The target is the exonuclease domain of the PolC-type DNA polymerase III from Halalkalibacterium halodurans.

Target sequence: FVVFDVETTGLSAVYNKIIELAAVKVKNGEIIDRFERFADPHEPLTNTIIELTGITDDMLKGQPEVEQVLNEFHAFIGDAVLVAHNASFDMGFLNTGFQKMGLGEAKNPVIDTLELGRFLYPTLKNHRLNTLCKKFDIELVSHHRAIYDAEATGHLL

Starting design, a 72-residue minibinder: QRTLSVRVYLRRDDGDRDYVIRATRYSDNTIIFVARRDDGSDREFVLDADGPITIAMVLRAFESIIEHLRRR

Computed backbone of the complex, before any changes:
Amino acid sequence: FVVFDVETTGLSAVYNKIIELAAVKVKNGEIIDRFERFADPHEPLTNTIIELTGITDDMLKGQPEVEQVLNEFHAFIGDAVLVAHNASFDMGFLNTGFQKMGLGEAKNPVIDTLELGRFLYPTLKNHRLNTLCKKFDIELVSHHRAIYDAEATGHLL
Amino acid sequence: QRTLSVRVYLRRDDGDRDYVIRATRYSDNTIIFVARRDDGSDREFVLDADGPITIAMVLRAFESIIEHLRRR
């Protein structure tokens, strides 16, 4: 498994850019590898995004281009089963980037932990990542930092 | 919410294959997975646990099924 999460400048995979890409590789219930990269979007972040993610313009200045990050991530994922919470959002950004780079869309199997939570626990009030973490006593150390969300999702496994 | 589906593209020596794995919950302890191929054939897999089914159990079941399909 590769459990991943992205932070972006906005909600549109077409108009907005990835600013953080984080993942953990899980095998036999253990995290065996990690991926964490910031990407410099070459544009200022909105106050809304800064407040939501805790990522600032200074953190992104001088970081690699999104294309470099995505090229490295493409190699990292290989043919692994991909896991993400609300996965259509994250896959939209990945595949938009991969297609722009001429790599084509990822063909990896994708499991969405939001859908999985709804499937297994339909009586919960919601299936946000923090609700699932509370149910299973998993510490969530960040709100919307991709590395912390990827690690929290990996610990649900 | 009553079912969960995962699409699997496989690249194989004899041609690519397209599966949809549908998980259906039959009880608190039993989930049945049906892997249906693009030619209409299917394979059934059963998760029958001693206690409540967890997220980890379902993910491991998907992983095992996908690996089985990749090999044969």
């Amino acid at each position: 498994f590769v459990v991943f999460d992205v932070e972006t400048t906005g909600l549109s995979a077409v108009y907005n850019k990835i600013i953080e890409l984080a993942a953990v590789k899980v095998k036999n219930g253990e995290i065996i590898d990690r991926f964490e990269r910031f990407a410099d979007p070459h544009e200022p972040l909105t106050n809304t995004i800064i407040e939501l993610t805790g990522i600032t313009d200074d953190m992104l200045k001088g970081q690699p281009e999104v294309e470099q990050v995505l090229n490295e991530f493409h190699a990292f994922i290989g043919d692994a089963v991909l896991v993400a919470h609300n996965a259509s959002f994250d896959m939209g950004f990945l595949n938009t980037g991969f297609q722009k780079m001429g790599l084509g869309e990822a063909k990896n199997p994708v499991i969405d932990t939001l859908e999985l939570g709804r499937f297994l626990y339909p009586t919960l009030k919601n299936h946000r990542l923090n609700t699932l973490c509370k149910k299973f006593d998993i510490e969530l150390v960040s709100h919307h930092r991709a590395i912390y969300d990827a690690e929290a999702t990996g610990h649900l496994l | 919410q009553r079912t969960l589906s995962v699409r699997v593209y496989l690249r194989r020596d004899d041609g690519d294959r397209d599966y949809v794995i549908r998980a259906t919950r039959y009880s608190d302890n039993t989930i049945i997975f049906v892997a249906r191929r693009d030619d209409g054939s299917d394979r059934e897999f059963v998760l029958d646990a001693d206690g409540p089914i967890t997220i980890a159990m379902v993910l491991r079941a998907f992983e095992s099924i996908i690996e089985h399909l990749r090999r044969r």

The site is largely hydrophobic. A target helix presents Leu116, Phe119 and Leu120, strands contribute Phe1, Ile111 and Leu157, and loops add Asp79, Lys107 and Pro109. All structures and outcomes here are computed, and none is measured. Each candidate is made from the best design so far, the baseline, and compared with it.

## Candidate 1: F62W

Phe62, in the binder's helix, rests against target Ile111. With tryptophan there, the design is predicted to bind worse and is dropped. The complex cannot be placed reliably, so crowding by the larger ring is only a guess.

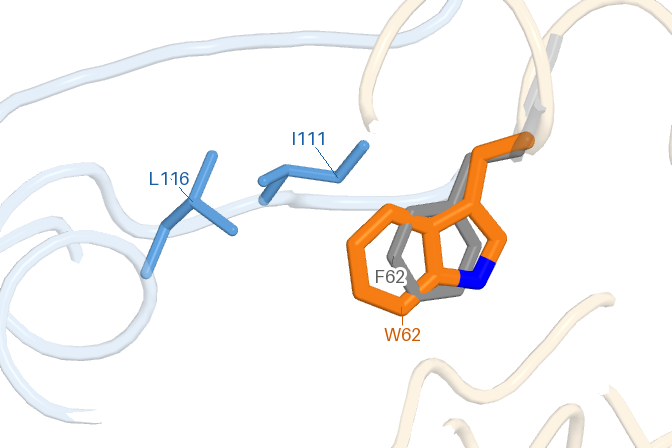
F62W near target Ile111 and Leu116, with the old side chain in gray, the new one in orange and target residues in blue. The close-ups each come from a single predicted structure, whose polar contacts are dashed; the description keeps to bonds found in a majority of the models.

## Candidate 2: V8Y

Val8, on the binder's first strand, touches target Pro109. Tyrosine is predicted to be harmless but no improvement, so valine stays. The ring meets the same proline, apparently finding room but no new partner.

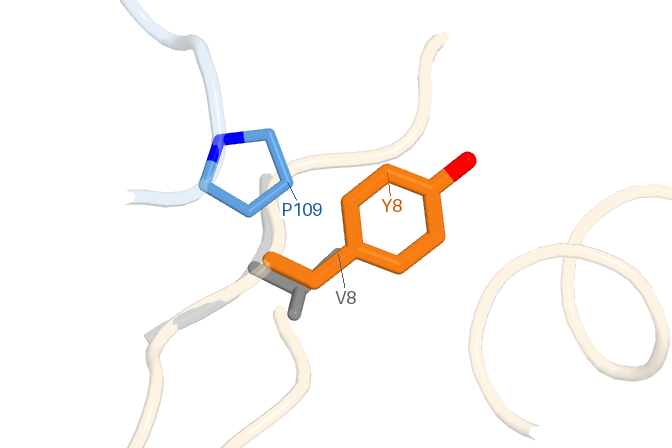
V8Y beside target Pro109.

## Candidate 3: Q1F and L4Y

The binder's terminal Gln1 grazes target Arg118 and Phe119, while first-strand Leu4 lies against target Glu115, Leu116 and Phe119. The pair is level with the baseline by the score and is not kept.

Binder Phe1 finds no lasting partner. Tyr4 adds target Ile111 and a hydrogen bond to the Asp112 backbone, but binder Val6 loses Ile111, and binder Ala56 and Leu59 lose target Leu157. Gains and losses may cancel.

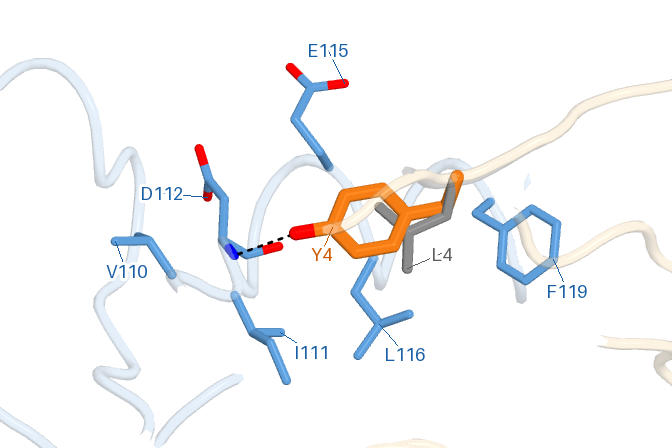
L4Y, with the old binder overlaid on the new pose, near target Ile111, Asp112, Glu115, Leu116 and Phe119.

## Candidate 4: T3L and R70H

Thr3, on the binder's first strand, only brushes target Phe119. Arg70, in its helix, leans on target Asp79 and hydrogen-bonds to that residue's backbone. Together the mutations are predicted to be harmful and are discarded. No dependable pose emerges. Histidine may be too short to reach Asp79, but neither mutation is tested alone.

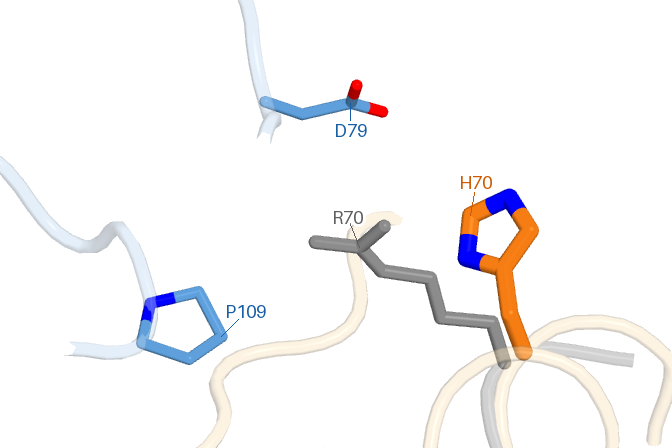
R70H with target Asp79 and Pro109.

## Candidate 5: V8M

Methionine now replaces binder Val8, the strand residue against target Pro109. This candidate is slightly inferior by the score, and the baseline holds. Met8 still touches Pro109, while contacts elsewhere shift toward target Arg118, Leu120 and Pro122 and away from Leu157. Methionine favors strands less than valine or tyrosine does, which may explain the small cost.

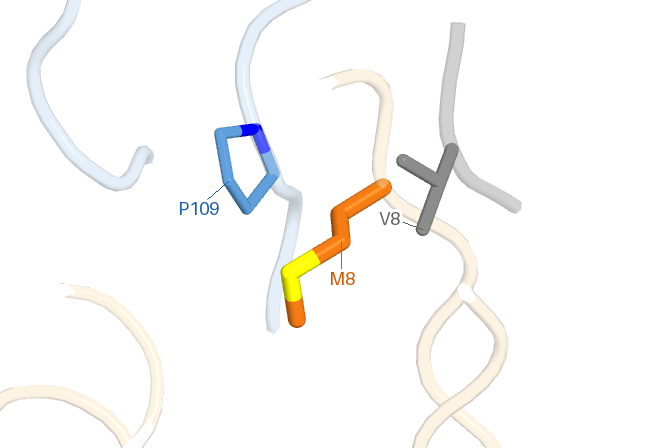
V8M beside target Pro109.

## Candidate 6: I55M

Ile55, in the binder's helix, sits against target Leu116, Leu120 and Tyr121. The methionine version is predicted to bind better and becomes the baseline. Met55 keeps those partners and adds target Thr113. Its longer, flexible chain probably reaches farther along the target helix while staying hydrophobic.

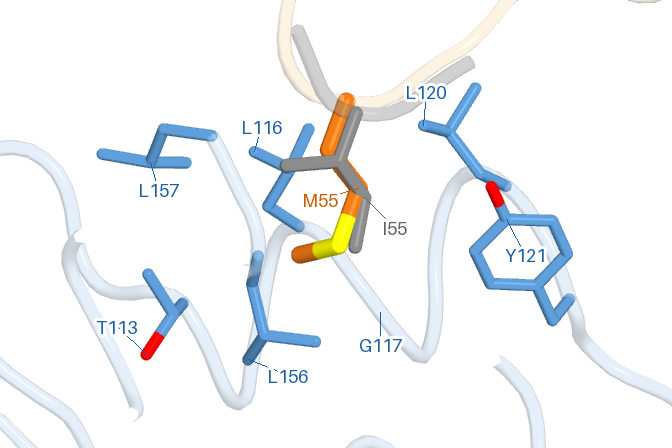
I55M among target Thr113, Leu116, Leu120 and Tyr121.

## Candidate 7: T3Y and A23L

Binder Thr3 skims target Phe119, and Ala23, on the binder's second strand, packs against it. The double mutant is predicted to bind worse and is set aside. Neither new side chain gains a partner. Binder Met55 loses target Thr113, and binder Arg70 loses its hydrogen bond. Extra bulk around Phe119 may displace the binder, though either mutation could be responsible.

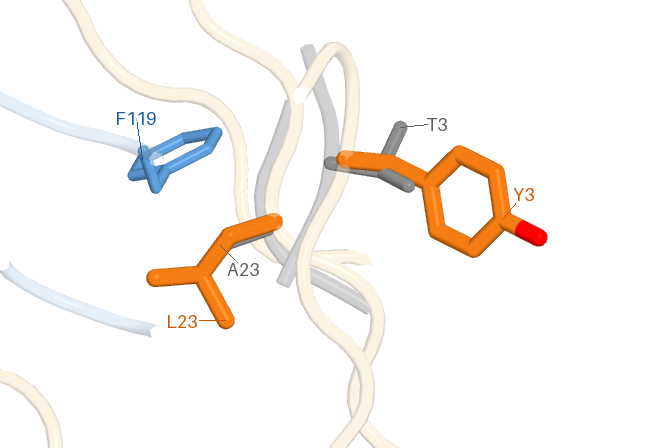
A23L and T3Y around target Phe119.

## Candidate 8: I31V and T54F

Ile31, on the binder's third strand, contacts target Phe119. Thr54, in a binder loop, lightly touches target Leu120 and Tyr121. By the score the pair is inferior, so neither is retained.

Val31 still meets Phe119, and Phe54 makes only glancing contacts, now including target Phe136. Binder Leu59 loses target Phe1. The shorter valine may cover Phe119 less well, but this candidate cannot separate the two mutations.

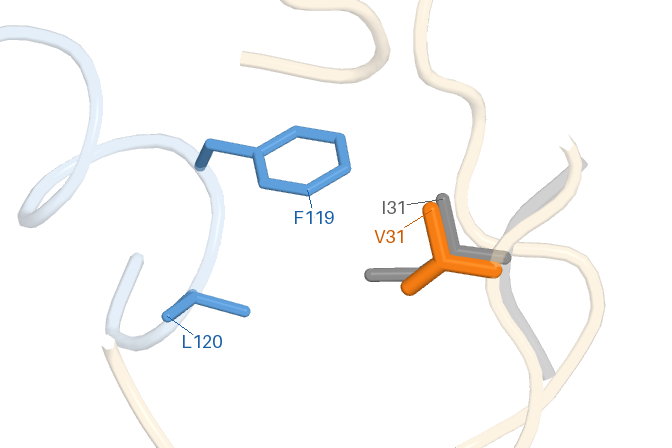
I31V with target Phe119 and Leu120.

## Candidate 9: I66W

Ile66, in the binder's helix, rests on target Pro109. Tryptophan is predicted to be very harmful, and isoleucine stays. Trp66 still touches the proline, but binder Val8 no longer does, and binder Met55 and Ala56 lose target Thr113 and Leu157, respectively. The large ring plausibly acts as a wedge where helix and strand share a partner.

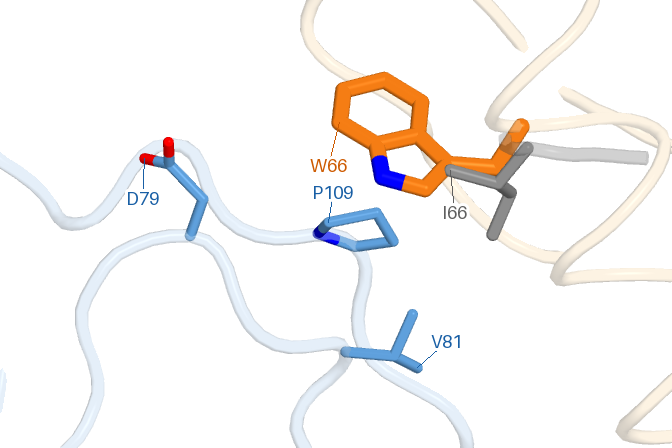
I66W near target Asp79, Val81 and Pro109.

## Candidate 10: T54F

Binder Thr54, at the fringe of target Leu120 and Tyr121, is now mutated alone. The design is predicted to bind slightly worse and is not adopted. Phe54 hardly engages those residues, probably leaving its hydrophobic ring exposed. The larger drop in candidate 8 suggests that I31V adds a cost there.

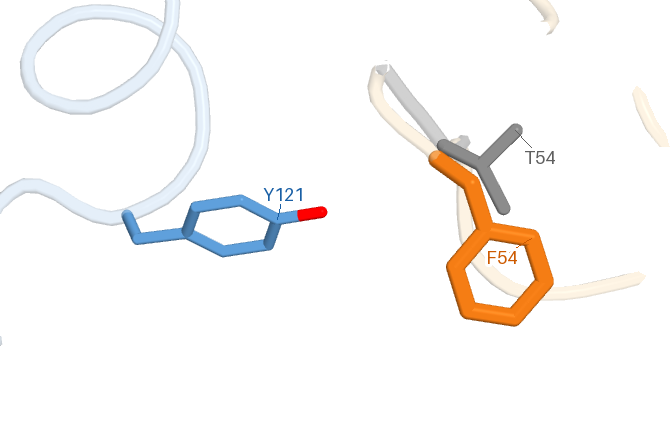
T54F beside target Tyr121.

## Candidate 11: R2P and L59I

Arg2, in the binder's opening loop, touches target Arg118. Leu59, in its helix, contacts target Phe1, Ile111, Leu116 and Leu157. The pair is superior by the score, and both mutations join I55M in the baseline.

The pose shifts. Pro2 lies against target Phe119 and Pro122, and Ile59 trades Leu157 for target Val83 and Phe136. Binder Met55 exchanges target Tyr121 for Phe136, binder Glu63 reaches target Val81, and binder Arg70 forms a salt bridge with target Asp79. Compact proline and branched isoleucine may seat the binder more snugly on this nonpolar surface, but their separate shares are unknown.

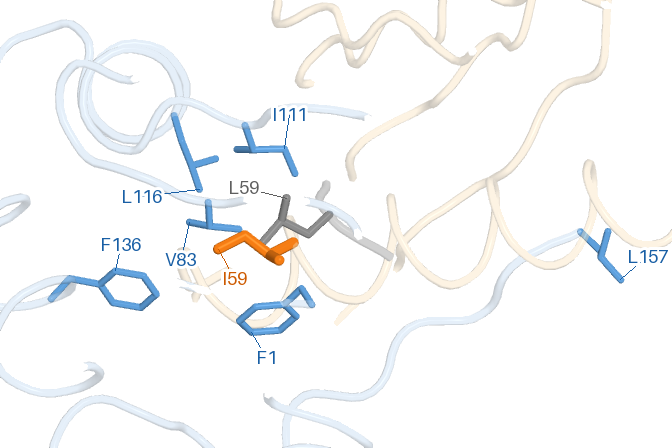
L59I among target Phe1, Val83, Ile111, Leu116, Phe136 and Leu157.

## Candidate 12: R25K

Arg25, on the binder's second strand, lies along target Phe119 and hydrogen-bonds to the backbone of target Leu120. Lysine is predicted to be helpful and is carried forward. Lys25 makes the same contacts, so they do not explain the gain. Its slimmer tip may simply fit more easily.

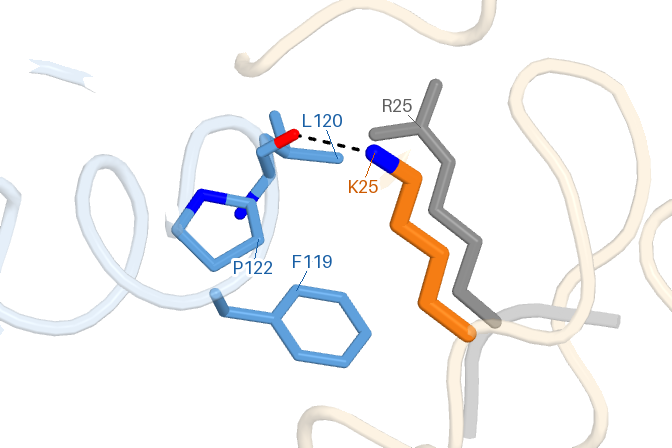
R25K with target Phe119, Leu120 and Pro122.

## Candidate 13: I53P and R60E

Ile53, in a binder loop, grazes target Leu120 and Tyr121, while Arg60, in the binder's helix, has no consistent target partner. The pair is predicted to bind about as well as the baseline, which stands.

Pro53 brushes Leu120, and Glu60 skims target Phe1, Asn28, Gly29 and Leu157. Binder Val6 gains target Ile111, and binder Thr54 hydrogen-bonds to the backbone of target Leu156. Binder Arg11, however, nears the like-charged target Lys107, which may offset these gains.

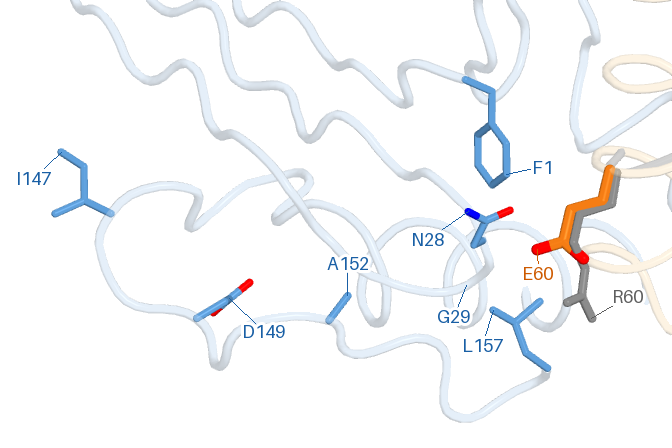
R60E near target Phe1, Asn28, Gly29 and Leu157.

## Candidate 14: A23W

Binder Ala23 sets its methyl group against target Phe119. With tryptophan, the candidate is far inferior by the score and is rejected. Trp23 still touches Phe119, but binder Met55 moves from target Thr113 to Cys133, and binder Arg70 stops packing against target Asp79. New contacts elsewhere do not rescue it. Together with candidate 7, this suggests that position 23 has room only for a small residue.

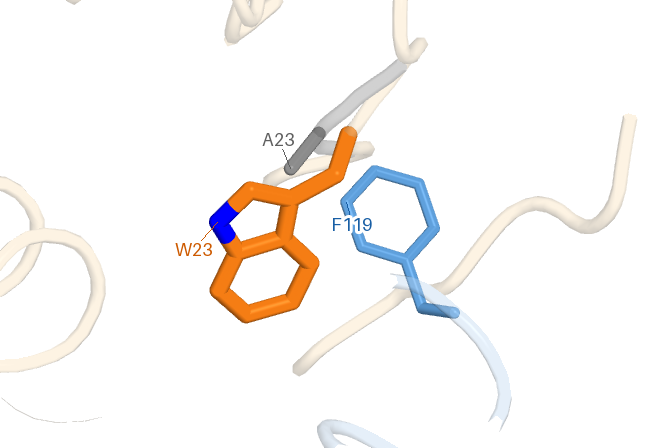
A23W beside target Phe119.

## Candidate 15: L4F

Binder Leu4 contacts Glu115, Leu116 and Phe119 on the target helix. Phenylalanine is predicted to be harmful, so leucine remains. Phe4 adds target Ile111, but binder Pro2 loses target Phe119 and Pro122, and binder Met55 loses target Thr113. As with tyrosine in candidate 3, a ring here seems to gain Ile111 at the expense of other packing.

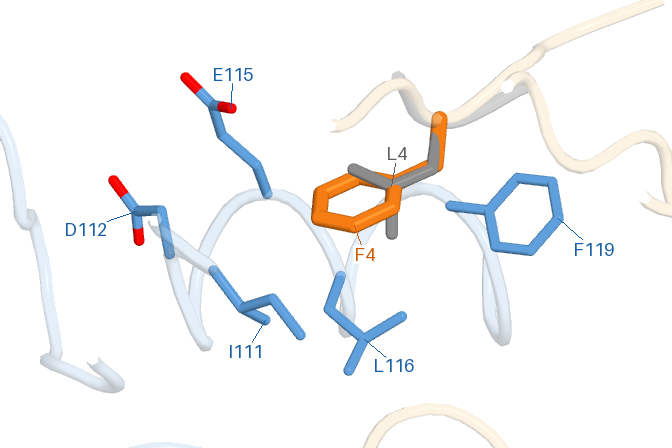
L4F among target Ile111, Glu115, Leu116 and Phe119.

## Candidate 16: I53P

Binder Ile53, the loop residue just touching target Leu120 and Tyr121, is changed on its own. The design is predicted to bind worse, and the baseline is unchanged. Pro53 keeps those faint contacts, and binder Arg11 again approaches target Lys107. Proline may constrain the loop unfavorably, a cost that R60E appears to offset in candidate 13.

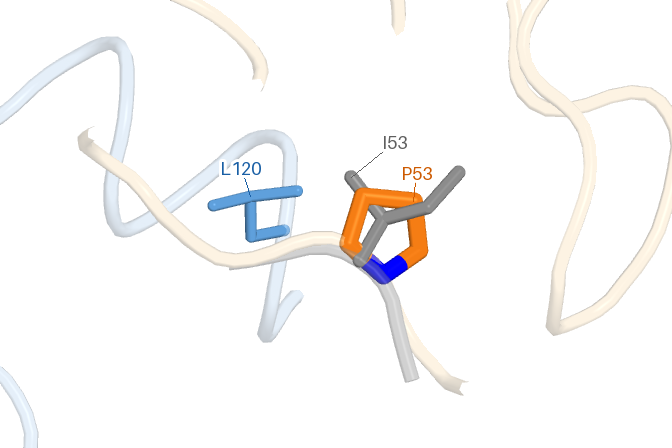
I53P beside target Leu120.

## The final design

The best design is candidate 12: QPTLSVRVYLRRDDGDRDYVIRATKYSDNTIIFVARRDDGSDREFVLDADGPITMAMVIRAFESIIEHLRRR

It carries R2P, R25K, I55M and L59I, and is predicted to bind far better than the start, with a confidently modelled interface.

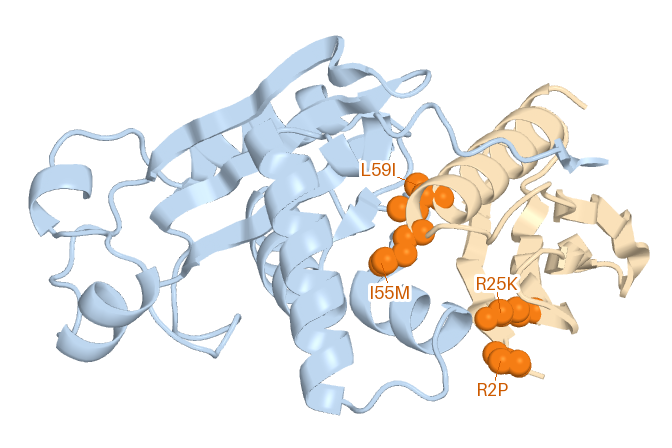
The final complex, with the target in pale blue, the binder in pale orange and side chains that differ from the start as orange spheres.

Around target Phe119, the predictions favor modestly sized binder side chains: Leu4, a small Ala23, Ile31, and Lys25, which also bonds to the target backbone. On the binder's helix, they favor flexible Met55 and aliphatic Val58 and Ile59 against the patch around target Leu116, with Ile59 supported only in combination with Pro2.

Farther along, binder Phe62 covers target Ile111, binder Val8 and Ile66 share target Pro109, and the long, positive binder Arg70 pairs with target Asp79. In the final model, Val46 and Asp48 on the binder's fourth strand also form backbone hydrogen bonds with target Leu157 and His155, though no mutation probes them.

The predictions disfavor tryptophan at binder positions 23, 62 and 66, phenylalanine at 4 and, mildly, at 54, and proline alone at 53. They favor side chains that improve the hydrophobic fit without adding enough bulk to dislodge their neighbors.